Interviewer: The target is a DUF4224 domain-containing protein from Planctomycetia, possibly just one domain of it: MARPTHDKPISPDERQLAERLGFVTGKWYWIRRSDGSLSPHLFHRIEVDAQGNYVGQFFVGSFLRRFPLSAAVGEATMPRKR

The starting binder is an antibody Fv, numbered sequentially along each chain: VH: QVQLQESGPGLVAPSQSLSITCTVSGFSLTSYNVNWVRQPPGKGLEWLGMIAFSGKLYYNSALKSRLSISKDNSKSQVFLKMNSLHTDDTARYYCARTRTDYIKYWGQGTTVTVSS VL: DIVLTQSPASLSASVGETVTITCRASGNLDNDLAWYQQKQGKSPQLLVYYASDLADGVPSRFSGSGSGTQYSLKINSLQPDDFGSYYCQHLGDDQVTFGGGTKLEIK

In silico complex, binder last:
């Protein structure tokens, strides 16, 4: 699981690992940005970086970006648009 | 497998418009973003804009007034239009696929020369 | 918007040497930085993503490092095939930014 591919679906094992760590695909999480601010982002999938640390892919706009899982400070509930 | 191929006019006169088509295969335009990047001869890479899988548009702010990006998901085609061409718009134009924070798949690029 | 400043703009080196190229950012990138190699006449090819993760098939003599606003690409034991241009890239919230490039030439 070192690098997800564009063609590779999220396996049940990967999903289960993410859930054990508190992350569910399609749920929102508060991410602490480098300036100290919090912003909510949609979790996509988990991966492992070159140092063996868990990293999450989160949507920032239309792009998937990587944040260490420790940057996620809690699940966010986003209001539904009417 | 995953492929992107640009097709453009080659030579265009100043003040006219540029139209380039990116034809993709091996993936769906409803699942991935497509970026446009250009490179003038001997110079660096310049990002022009992107159309997201959702159809949302993003443009380089310096060029936004002259750019229009669109796509036809059913034809697997992405379109770049640039108006009011200058000779400085002479470049190799690439389309490239992304979904994450890096760009792995690039087209071979098409050269556009703006000259009278 | 984030500005990426690469240095040096050009560099001459011999086969077998080790070189380092730097990319400095106007703000914290949170390791969201990629490196590309471009050989003359070819499309860019991904080398490194997330500051230090090597792309598939990239030789281990390439390594990325850095954090915050300062990042580097190191190429150990240069091979003839390594000469060309190198670019760093950051993905912001609504913009993609490239560094100005570093041309690596054979001495």

Where does it sit?

Designer: It covers the target's Val60 to Arg66, along with Arg33, Ser34, the region around Asp49 and the N-terminal loop. All structures and binding outcomes here are computed, and none is measured. Each trial is compared with the reference, the best design so far.

Interviewer: What comes of light Leu91Phe, Gly92Tyr and Asp93Asn together?

Designer: Predicted affinity falls steeply. In CDR-L3, Leu91 rests against the target's Phe63, Gly92 grazes it, and Asp93 forms salt bridges with Arg33 and Arg65. The variant has no reliable placement. Added bulk or lost charge could be responsible.

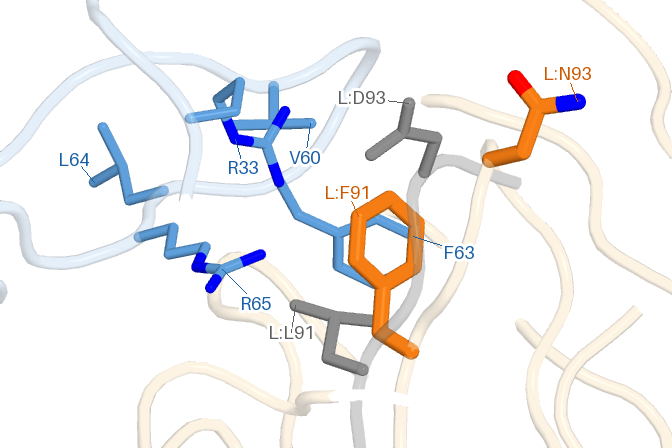
Light Leu91Phe and Asp93Asn near target Arg33, Phe63 and Arg65, with old side chains gray, new ones orange and target residues blue. Each close-up shows one of several predicted models, with close polar atoms joined by dashes; the text follows the consensus of the predictions, so the two can differ.

Interviewer: And heavy Tyr32Phe, Asn33Arg and Asp101Glu?

Designer: Predicted binding is greatly reduced. In the reference, Tyr32 touches the target's His6, Asn33 hydrogen-bonds to the Ser62 backbone, and Asp101 pairs with Arg66 and the Leu64 backbone. The variant's position is uncertain, and no single substitution can be blamed.

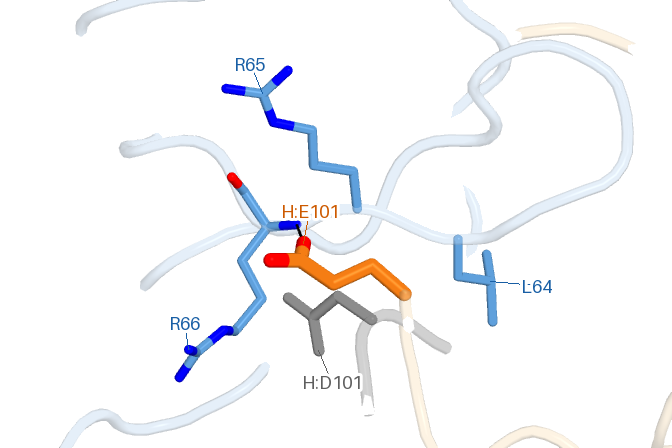
Heavy Asp101Glu with target Leu64, Arg65 and Arg66.

Interviewer: What about heavy Thr100Ser in CDR-H3?

Designer: Predicted binding is improved, and this becomes the reference. Threonine lies against the target's Leu64, whereas serine touches His6 and hydrogen-bonds to Arg66. Heavy Asp101 gains contact with Arg65, while light Tyr49 loses Arg3. Dropping a methyl group may let the loop settle differently.

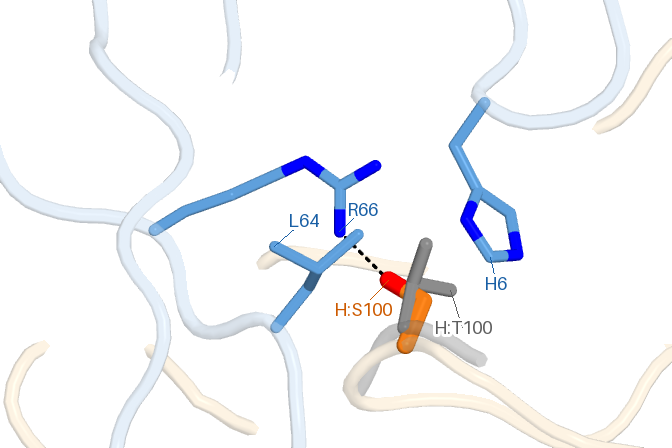
Heavy Thr100Ser with target His6, Leu64 and Arg66.

Interviewer: How does heavy Tyr105Phe fare?

Designer: Predicted binding is essentially unchanged, so the reference stays. Tyrosine only brushes the target's Asp7, and phenylalanine makes no lasting contact. The hydroxyl seems dispensable.

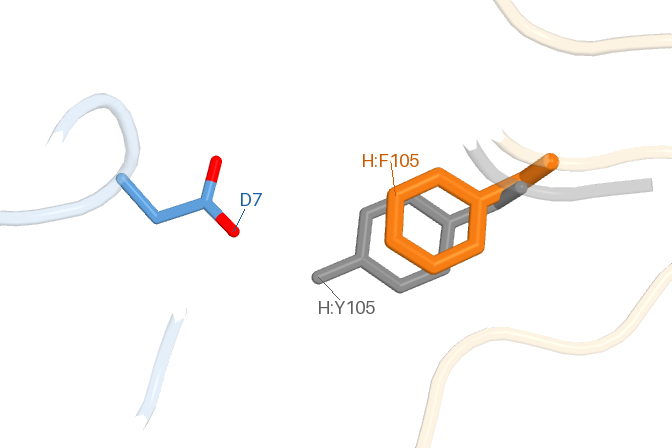
Heavy Tyr105Phe with target Asp7.

Interviewer: And light Tyr50Arg?

Designer: There is a large fall in predicted affinity. This CDR-L2 ring lies against the target's Val55 and Arg66, and without it no dependable complex emerges. Arginine probably sacrifices that packing while bringing positive charge beside Arg66.

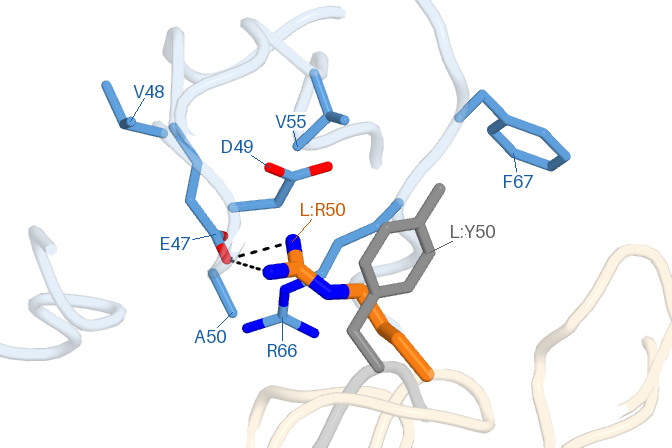
Light Tyr50Arg with target residues including Asp49, Val55 and Arg66.

Interviewer: What do heavy Ser31Asp and Arg99Tyr do with light Asp94Tyr?

Designer: Predicted affinity rises, and all three enter the reference. Heavy position 31 has no stable contact either way. Heavy Arg99 packs and shares a backbone hydrogen bond with the target's Leu64, whereas Tyr99 only skims His6, Asp7 and Lys8. Light Tyr94 reaches Val60 and Gly61, where aspartate holds nothing, and heavy Tyr58 gains Phe63. Extra packing or less positive charge near the target's arginines may help, but the credit is collective.

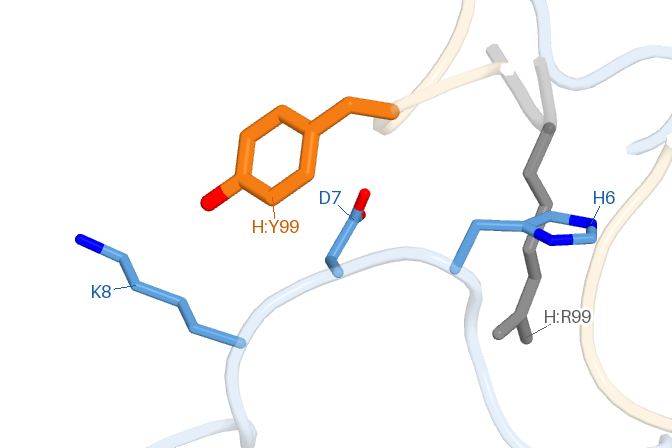
Heavy Arg99Tyr with target His6, Asp7 and Lys8, the old binder laid onto the new pose.

Interviewer: What happens with light Asp30Gln?

Designer: Predicted binding is sharply reduced. Asp30, in CDR-L1, hydrogen-bonds to the target's Ser34, and the glutamine variant cannot be placed with confidence. Glutamine can hydrogen-bond too, so losing negative charge near Arg33 is a plausible cause.

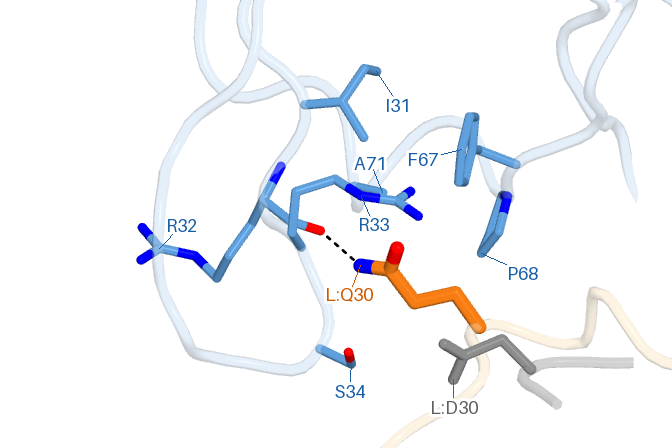
Light Asp30Gln with target residues including Arg33, Ser34 and Phe67.

Interviewer: And light Asp93Ser?

Designer: Predicted affinity falls a long way. The salt bridges to the target's Arg33 and Arg65 disappear, leaving faint contacts, and light Tyr94 slips off Val60. A short, neutral side chain apparently cannot replace a carboxylate between two arginines.

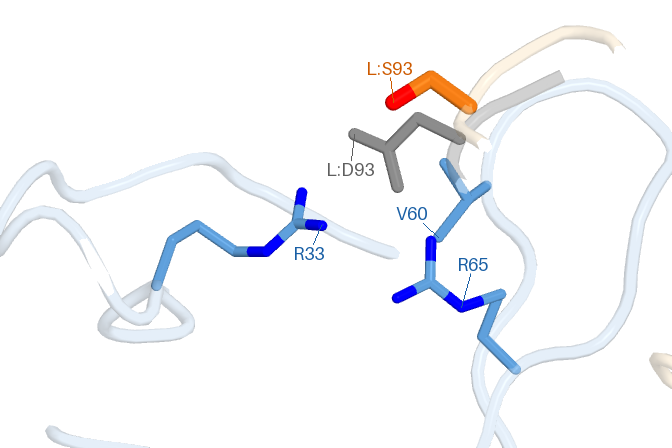
Light Asp93Ser with target Arg33, Val60 and Arg65.

Interviewer: What about its neighbor, with light Tyr94Lys?

Designer: This leaves predicted binding about unchanged, and Tyr94 stays. Lysine gives up the target's Val60 and Gly61 and just grazes Phe63, while heavy Tyr32 and Ser100 pick up Thr5. Either the ring contributes little or those gains compensate.

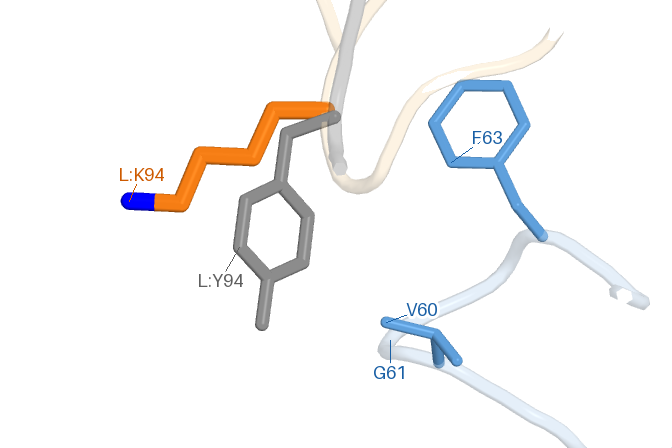
Light Tyr94Lys with target Val60, Gly61 and Phe63.

Interviewer: How does heavy Tyr58Asn turn out?

Designer: Predicted binding is much reduced. This CDR-H2 tyrosine hydrogen-bonds to the side chain and backbone of the target's Ser62 and packs against Ser62 and Phe63. Asparagine keeps only a faint touch on Phe63, probably because it is too short. Heavy Tyr102 gains Arg66, but light Tyr94 loses Val60.

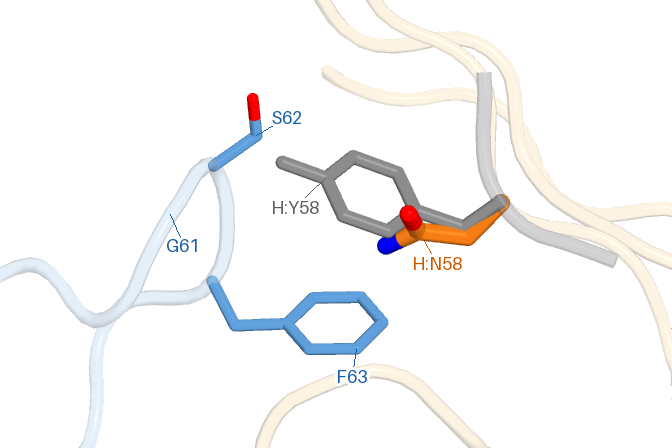
Heavy Tyr58Asn with target Gly61, Ser62 and Phe63.

Interviewer: And light Asp30Glu?

Designer: Predicted affinity rises, giving a new reference. Aspartate hydrogen-bonds only to the target's Ser34. Glutamate packs there, bonds to its backbone and adds salt bridges to Arg33 and Arg65. Since the similarly long glutamine fares badly, the benefit seems to need both charge and reach.

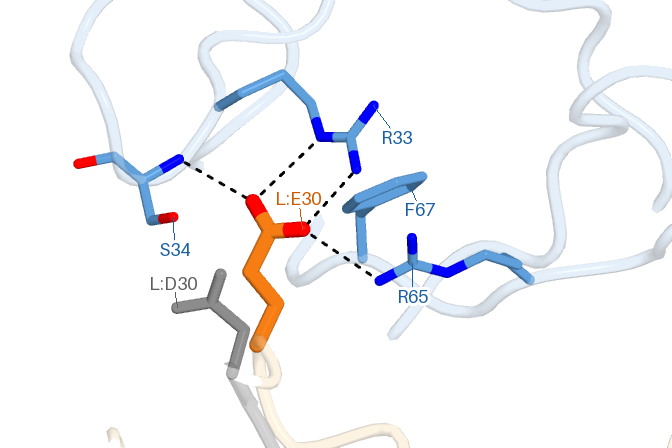
Light Asp30Glu with target Arg33, Ser34, Arg65 and Phe67.

Interviewer: What does light Asn31Asp do?

Designer: Predicted affinity falls heavily. Asn31 has no persistent target contact, and the variant has no trustworthy pose. The contacts do not explain this result.

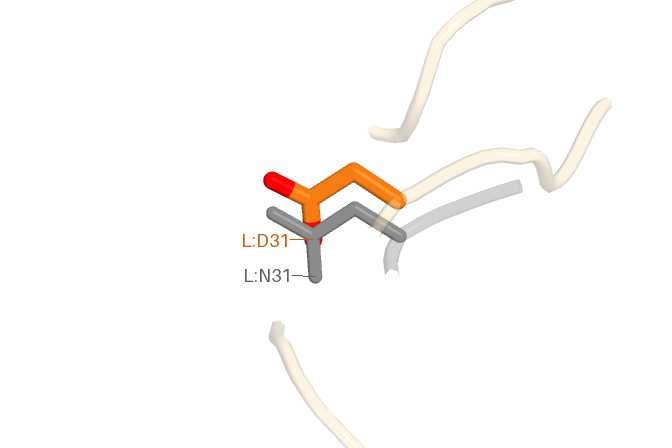
Light Asn31Asp, the variant laid onto the earlier design's pose, with no target residue close enough to draw.

Interviewer: And heavy Asp31Ser and Ser100Asp with light Glu30Asp?

Designer: Predicted binding is strongly reduced. Heavy position 31 loses its slight contact with the target's N-terminal loop. Heavy Asp100 trades backbone hydrogen bonds with Thr5 and Arg66 for a salt bridge to Arg66, but sits near the like-charged Glu47. Light Asp30 loses both salt bridges, though light Leu91 and Gly92 gain backbone bonds to Arg65. Undoing the helpful glutamate probably contributes, and repulsion may too.

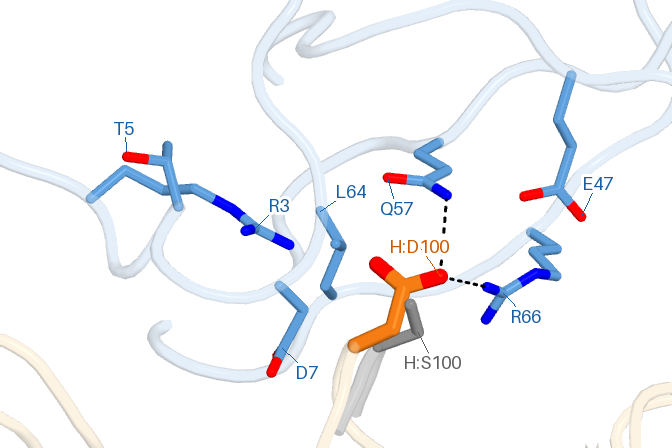
Heavy Ser100Asp with target residues including Thr5, Glu47 and Arg66.

Interviewer: What follows from heavy Lys56His and Asp101Tyr with light Asp93Gln?

Designer: Again predicted affinity falls sharply, and no pose is convincing. In the reference, heavy Lys56 brushes the target's Ser62, heavy Asp101 rests on Leu64, and light Asp93 bridges Arg33 and Arg65. Losing that last charge is a likely factor, given the serine result, though the others may matter.

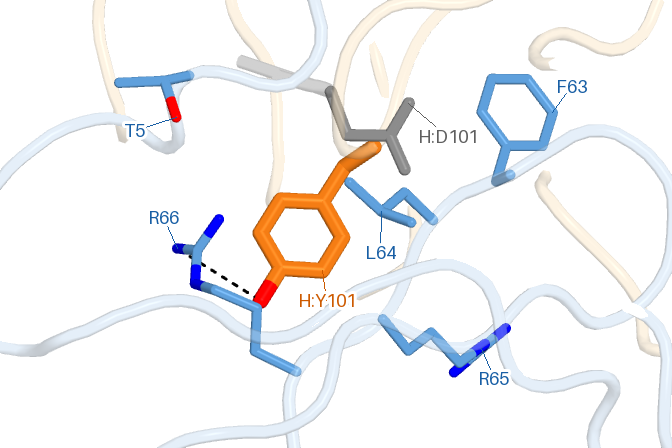
Heavy Asp101Tyr with target residues including Leu64, Arg65 and Arg66.

Interviewer: What about light Asp32Asn?

Designer: Predicted binding is roughly unchanged, so Asp32 stays. Asparagine loses the salt bridge to the target's Arg65 but still packs against it, and adds a hydrogen bond to the Arg66 backbone. Light Glu30 and Asp93 may already supply enough charge.

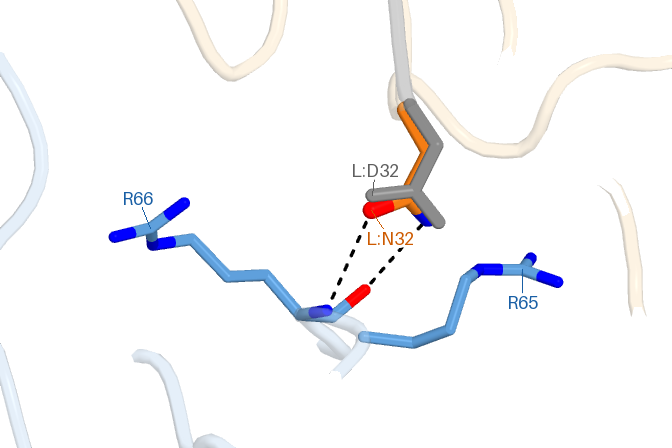
Light Asp32Asn with target Arg65 and Arg66.

Interviewer: And heavy Ser100Thr?

Designer: Predicted binding is effectively unchanged, and serine stays. Threonine still hydrogen-bonds to the target's Arg66 but loses the backbone bond with Thr5. Heavy Tyr99 shifts from Asp7 to His6, and heavy Asp101 leaves Leu64. Serine's earlier advantage may therefore depend on the surrounding residues.

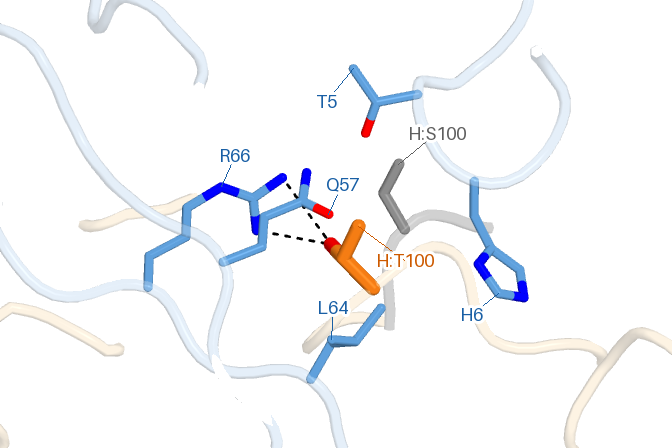
Heavy Ser100Thr with target residues including Thr5, His6 and Arg66.

Interviewer: Which design is best overall?

Designer: The one carrying heavy Ser31Asp, Arg99Tyr and Thr100Ser with light Asp30Glu and Asp94Tyr. Its predicted binding is greatly improved over the start, and its interface is modelled with confidence.

Its sequence is: VH: QVQLQESGPGLVAPSQSLSITCTVSGFSLTDYNVNWVRQPPGKGLEWLGMIAFSGKLYYNSALKSRLSISKDNSKSQVFLKMNSLHTDDTARYYCARTYSDYIKYWGQGTTVTVSS VL: DIVLTQSPASLSASVGETVTITCRASGNLENDLAWYQQKQGKSPQLLVYYASDLADGVPSRFSGSGSGTQYSLKINSLQPDDFGSYYCQHLGDYQVTFGGGTKLEIK

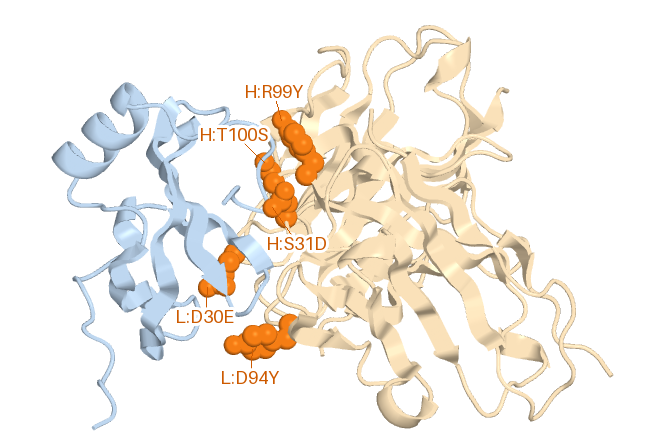
The whole final complex, target pale blue and binder pale orange, with side chains that differ from the start as orange spheres.

Interviewer: So what does this target want from a binder?

Designer: The predictions favor carboxylates facing its Arg33 and Arg65, with glutamate at light 30 and aspartate at light 93. They favor tyrosine at heavy 58, against Ser62 and Phe63, and at light 50, against Val55 and Arg66. A small hydroxyl-bearing residue suits heavy 100, while light 32, light 94 and heavy 105 each tolerate the alternative tried.

They argue against neutralizing light 30 or 93, shrinking heavy 58, or putting arginine at light 50. Extra acid is not automatically welcome either, since aspartate at light 31 greatly reduces predicted binding. Negative charge seems most useful where it reaches Arg33 and Arg65.